# Nanobody mutations against a bacterial Mth938-like domain-containing protein

Target, a bacterial Mth938-like domain-containing protein: MKAKPPETPPGPVEAYDFGHITIHRRTYTSDVLVFPDGQVQSNWWRLEGHRLGLEDLADLLSRRPETIVVGTGSAGCMQLDPELPRRLAEMNVKIIAEPTAVAVATFNREFRTGRTGAAFHLTC

Starting nanobody, numbered sequentially along its chain: EVQLQASGGGLVQAGGSLRLSCAASRSIAGAKFNGWYRQAPGKQRELVASILSNGYTLYPDSVKGRFAISRDNAENTVYLQMNSLKPEDTAVYYCNTLLGPRRLFWGQGTQVTVSS

Backbone model:
Amino acid sequence: MKAKPPETPPGPVEAYDFGHITIHRRTYTSDVLVFPDGQVQSNWWRLEGHRLGLEDLADLLSRRPETIVVGTGSAGCMQLDPELPRRLAEMNVKIIAEPTAVAVATFNREFRTGRTGAAFHLTC
Amino acid sequence: EVQLQASGGGLVQAGGSLRLSCAASRSIAGAKFNGWYRQAPGKQRELVASILSNGYTLYPDSVKGRFAISRDNAENTVYLQMNSLKPEDTAVYYCNTLLGPRRLFWGQGTQVTVSS
């Protein structure tokens, strides 16, 4: 018996599947940032493709988020710099990192309750 | 390529001030991120200030209210004003700039020593 995927709660992300994310009725096929005001930046890149460091989040941080939700890829392959959560916490920024299918649901919930941005890796 | 020169370190008594400079060999206009880091002996390098493309600044609680980062695009220089210095601020200070994909550049360190 296969487990059903969790339903995506209401929010900016309408759908996610490997390599595809739908936000505000538009489907993206590149990694994306979602800003606290709901705007989307496509073609998000990182200095090292499957590693996430503070500098990779510069555009999100410029929007003064309280929380950043990170989708680490469909299989969770993206690795956070071990110091990243501590560095952000020292700046009063919470980070939540999860495989992207879970992260989109978390983002939709967090977006309703505060200034929440996201960084979504769509593949692995 | 961009080369960064960090300078302005030195010996200062507790409570004193220093201003560090990070001079770039080429334009840093449009940099997504400029940061100042420090590393004390036996400790990991830590971020102490950052300034983003829109001028927004971020500081850890340990230096907030005492340190101020600024950027002068006309001089291609990033500054770190350090006030109310404590012995715990003793470290080698490093700067960086992120200009685009795979374009992160680091300066060499400048020593800051705060005596009691």

All structures and outcomes here are computed rather than measured, with each mutation's effect inferred from the predicted interface.

## 1. L58W

Q: The starting nanobody is the first template, meaning the best design so far. What does enlarging its CDR2 residue Leu58 to tryptophan do?

A: The variant scores far below the template. Leu58 rests against target Leu61 and Met91, whereas the tryptophan variant cannot be placed reliably. That hydrophobic spot may lack room for a double ring.

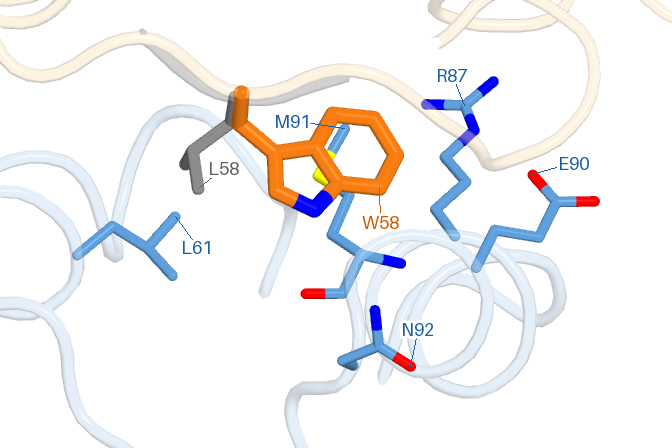
L58W overlaid on the template's pose near target Leu61 and Met91, with the old side chain gray, the new one orange and target residues blue. Throughout, dashed lines are the polar contacts of just the one model drawn; the text follows the consensus of the predictions, so the two can differ.

## 2. Y56I

Q: How does isoleucine compare with Tyr56 in CDR2?

A: Y56I is predicted to impair binding. Tyr56 lies against target Arg64, and with isoleucine the binding mode becomes uncertain. A flat ring plausibly suits arginine better than a branched aliphatic group does.

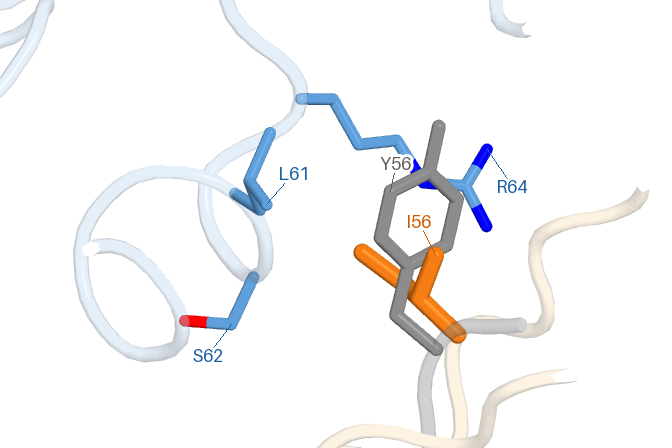
Y56I beside target Leu61, Ser62 and Arg64.

## 3. G100R

Q: What happens when Gly100 in CDR3 becomes arginine?

A: The mutation is computed to be unfavorable. Gly100 only grazes target Trp45, and the variant has no dependable placement. So slight a contact explains little, though the loop may need glycine's flexibility.

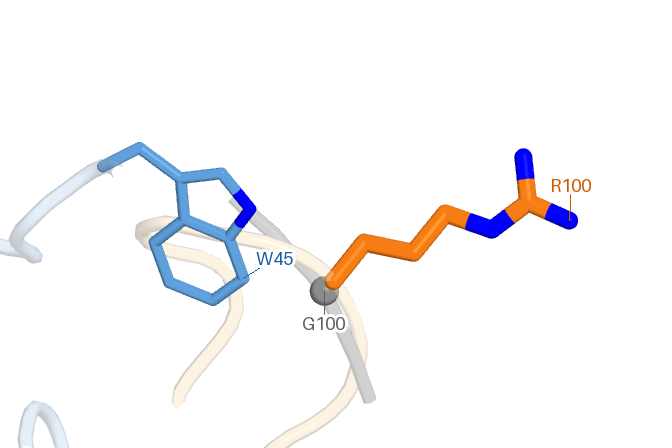
G100R overlaid on the template's pose near target Trp45.

## 4. F33L

Q: What follows from replacing Phe33 in CDR1 with leucine?

A: This variant is expected to be a much weaker binder. Phe33 covers the target's helical residues Leu54, Glu55 and Ala58, while leucine yields no convincing complex. Its shorter, forked side chain may not span that patch.

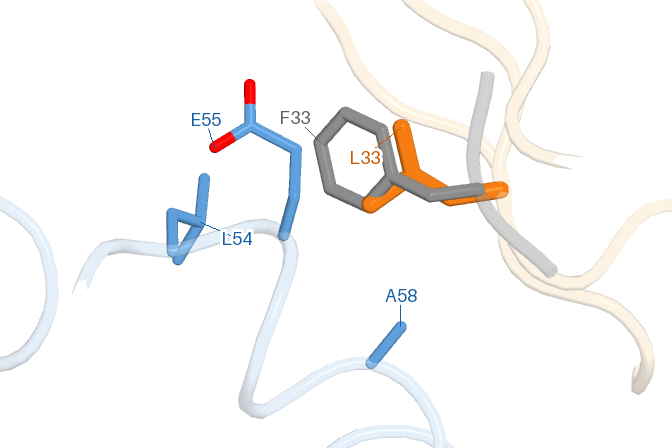
F33L facing target Leu54, Glu55 and Ala58.

## 5. L52I

Q: How does the binder fare when Leu52 in CDR2 becomes its isomer, isoleucine?

A: It scores far below the template. Leu52 sits against target Ala58, Leu61 and Ser62, but the variant's position is unresolved. Since both residues are hydrophobic, branching next to the backbone is the likelier problem.

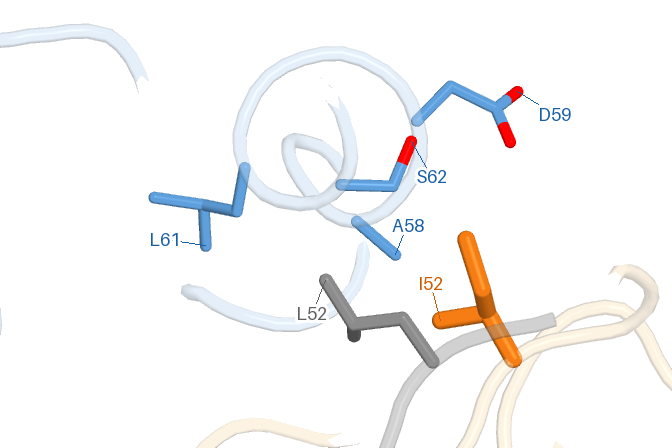
L52I beside target Ala58, Leu61 and Ser62.

## 6. L52R

Q: What does arginine do at the same position?

A: L52R is computed to be strongly unfavorable. No trustworthy arrangement replaces leucine's contacts with target Ala58, Leu61 and Ser62. Burying a charge against this largely nonpolar patch is probably costly.

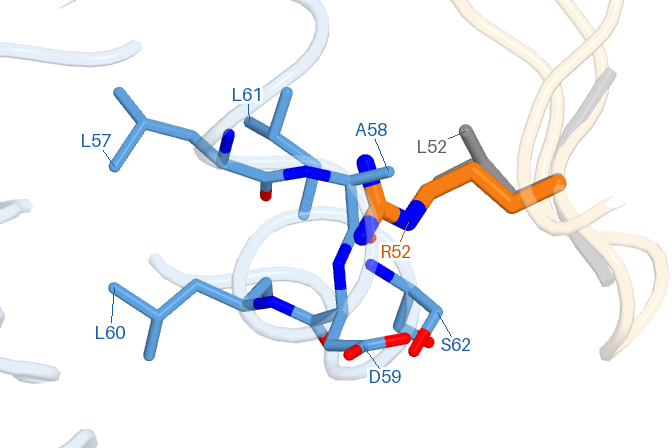
L52R overlaid on the template's pose near target Ala58, Leu61 and Ser62.

## 7. Y56Q

Q: What if Tyr56 in CDR2 becomes glutamine?

A: The mutation is predicted to impair binding severely. The ring that meets target Arg64 is gone, and the complex is no longer well defined. A flexible polar amide apparently cannot replace an aromatic face.

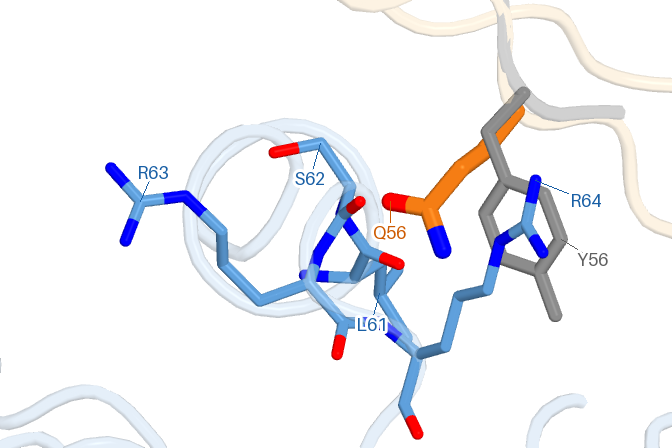
Y56Q overlaid on the template's pose near target Ser62 and Arg64.

## 8. N54F

Q: How does phenylalanine compare with Asn54 in CDR2?

A: The variant scores far below the template. Asn54 touches target Ser62 and hydrogen-bonds to its backbone, while the variant has no reliable docking position. Phenylalanine's side chain cannot make that bond and may also be too bulky.

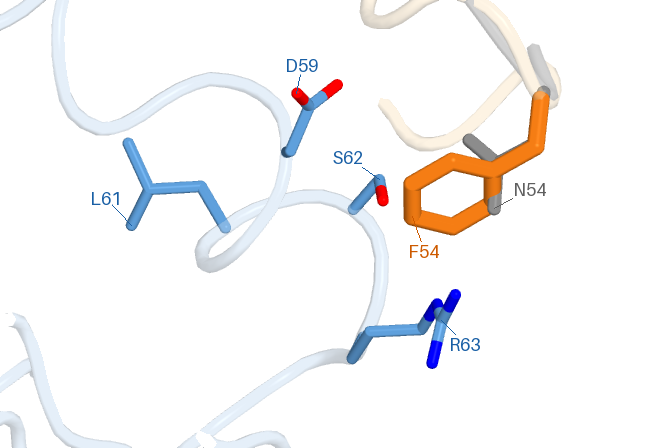
N54F overlaid on the template's pose near target Ser62 and Arg63.

## 9. F33M

Q: What does methionine do in place of Phe33 in CDR1?

A: F33M is predicted to improve binding, and this variant becomes the template. Met33 keeps the contacts with target Leu54, Glu55 and Ala58, and binder Leu104 now reaches Glu55 too. A long, unbranched chain may follow the helix surface in a way leucine cannot.

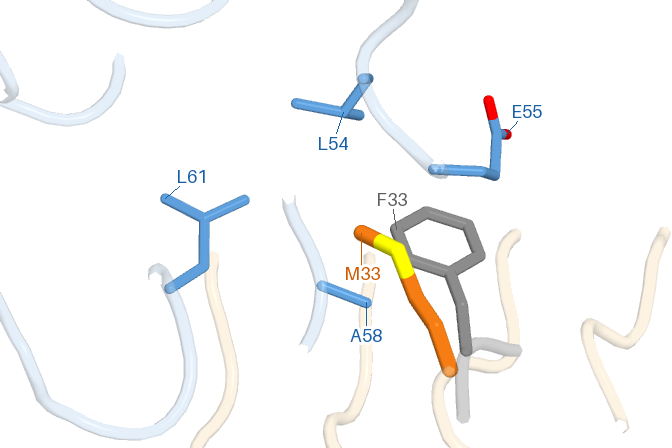
F33M facing target Leu54, Glu55, Ala58 and Leu61.

## 10. N54D

Q: With Met33 in place, what happens when Asn54 in CDR2 becomes aspartate?

A: The variant is expected to be a weaker binder. Asp54 trades the hydrogen bond to the target's Ser62 backbone for a salt bridge with Arg64. Binder Leu47, Leu58 and Pro60 also lose contact with target Met91, Leu61 and Glu90, respectively. The new charge pair apparently does not repay these losses.

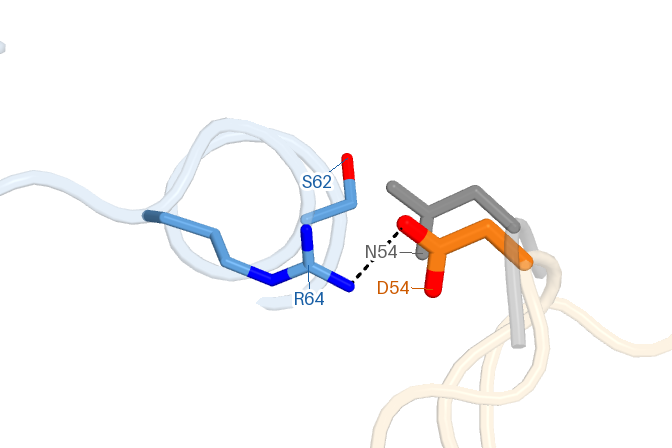
N54D beside target Ser62 and Arg64.

## 11. L104V

Q: What comes of shortening Leu104 in CDR3 to valine?

A: L104V is computed to be highly unfavorable. Leu104 touches target Leu47 and Glu55, and with valine the binder's placement becomes doubtful. Valine may be too short to reach them.

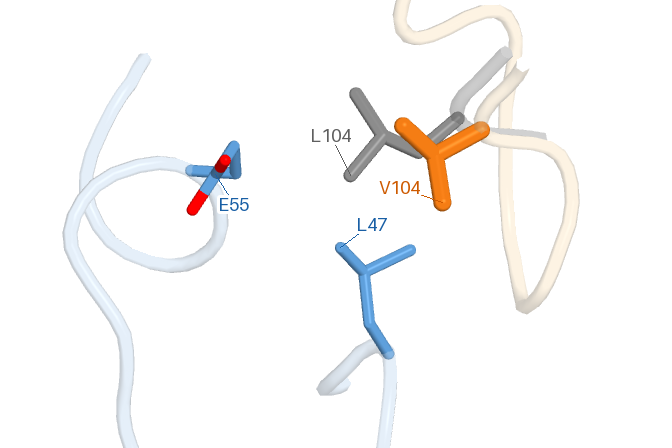
L104V near target Leu47 and Glu55.

## 12. L104M

Q: How does methionine fare at that position?

A: It scores below the template. Met104 retains leucine's contacts with target Leu47 and Glu55, but binder Asn96 loses its hydrogen bond to Glu55. This suggests a disturbed local fit, without showing that the lost bond is the cause.

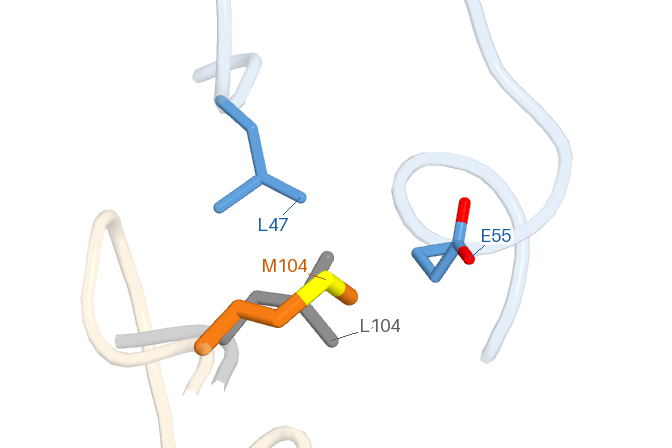
L104M near target Leu47 and Glu55.

## 13. L52F

Q: What if Leu52 in CDR2 becomes phenylalanine?

A: The variant is expected to be a stronger binder, so F33M+L52F becomes the template. Phe52 meets the same target residues, Ala58, Leu61 and Ser62, perhaps covering them more fully with its flat ring. Binder Tyr56 gains contact with target Ser62, and binder Asp61 forms a backbone-to-backbone hydrogen bond with target Glu90, although binder Leu58 loses touch with target Leu61.

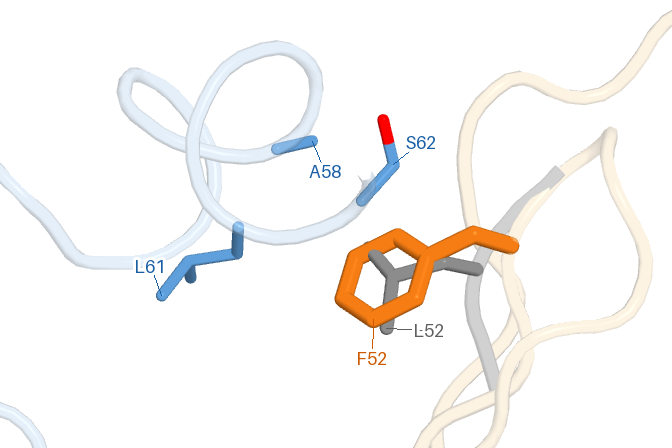
L52F beside target Ala58, Leu61 and Ser62.

## 14. N96V

Q: What does valine do in place of Asn96 in CDR3?

A: N96V is computed to be roughly neutral, and the template keeps Asn96. Val96 gives up the hydrogen bond to target Glu55 and has no consistent target partner, while binder Leu58 regains target Leu61. Either the bond contributes little or the changes offset each other.

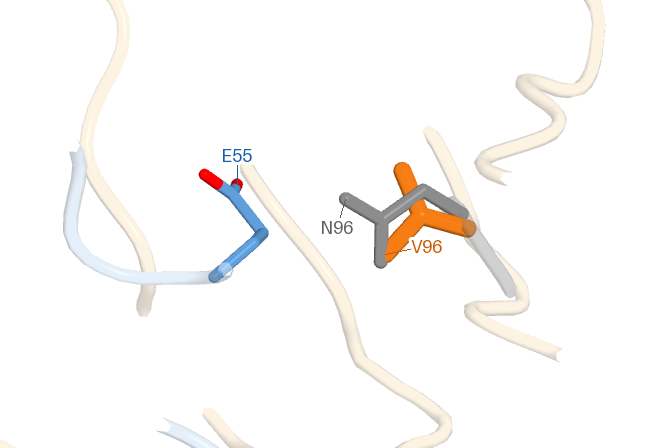
N96V near target Glu55.

## 15. M33W

Q: How does tryptophan compare with Met33 in CDR1?

A: The variant scores above the template and replaces it. Like methionine, Trp33 lies over target Leu54, Glu55 and Ala58. Binder Leu58 also recovers target Leu61, and binder Leu98 gains target Trp45. The broad ring may seat the interface better, though the contacts alone do not explain why both methionine and tryptophan outrank phenylalanine.

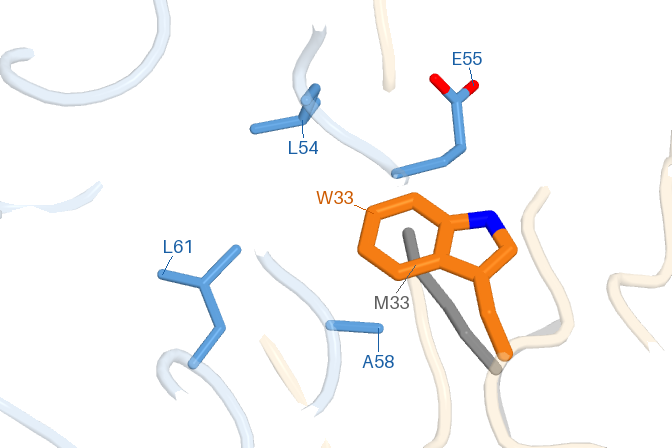
M33W facing target Leu54, Glu55, Ala58 and Leu61.

## 16. Y56L

Q: With Trp33 and Phe52 in place, what follows from changing Tyr56 in CDR2 to leucine?

A: Y56L is predicted to impair binding greatly. Leu56 still touches target Arg64 and adds Ser62. In the binder's framework, however, Glu46 loses its salt bridge to target Arg87, and Pro60 parts from target Met91. Removing the ring may shift how the whole binder sits.

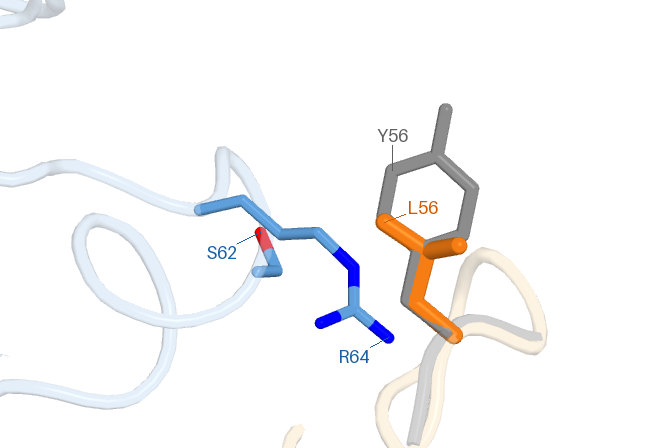
Y56L beside target Ser62 and Arg64.

## 17. Y56F

Q: What does phenylalanine do in place of Tyr56?

A: The variant scores about level with the template, which keeps tyrosine. Phe56 preserves the contact with target Arg64. Together with the isoleucine, glutamine and leucine results, this suggests that the ring matters and the hydroxyl is dispensable.

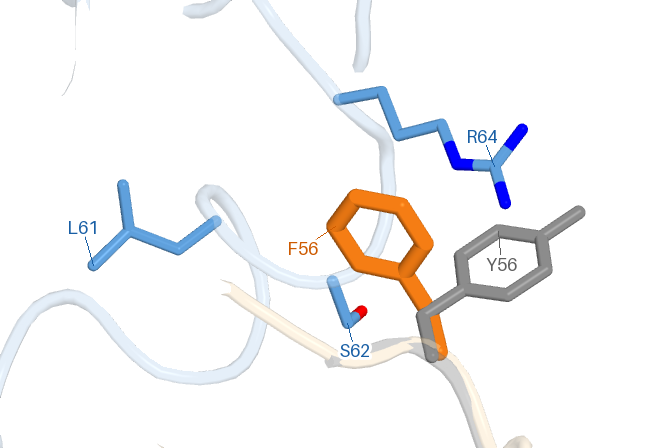
Y56F beside target Leu61, Ser62 and Arg64.

## The resulting design and what the target favors

The best design is variant 15, which carries F33W+L52F relative to the starting nanobody and is expected to be a much stronger binder.

Final sequence: EVQLQASGGGLVQAGGSLRLSCAASRSIAGAKWNGWYRQAPGKQRELVASIFSNGYTLYPDSVKGRFAISRDNAENTVYLQMNSLKPEDTAVYYCNTLLGPRRLFWGQGTQVTVSS

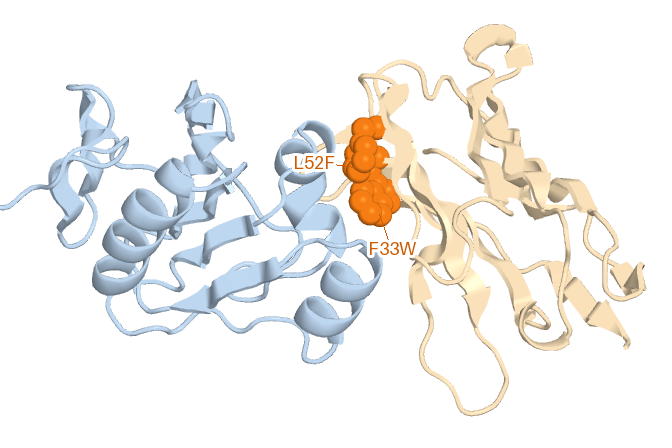
The whole final complex, with the target pale blue, the binder pale orange and the changed side chains, Trp33 and Phe52, as orange spheres.

The predictions favor broad hydrophobic side chains over the target's helical surface from Leu54 to Ser62. Tryptophan does best of those tried at binder position 33, followed by methionine, and phenylalanine does best at 52. Around this core, they favor an aromatic ring at 56 against target Arg64 and asparagine at 54 for the target's Ser62 backbone. Leucine is preferred both at 58, against target Leu61 and Met91, and at 104, against target Leu47.

The modelled interface also pairs binder Lys32, Tyr37 and Glu46 with target Asp59, Glu55 and Arg87, respectively, and sets binder Leu98 and Pro101 against target Trp45, though no variant tests these binder positions.

The predictions disfavor leucine at binder position 33, isoleucine or arginine at 52, phenylalanine or aspartate at 54, and the nonaromatic residues tried at 56. They also argue against tryptophan at 58, arginine at 100, and valine or methionine at 104. Overall, they favor matching side-chain shape to each site over simply adding bulk, hydrophobicity or charge.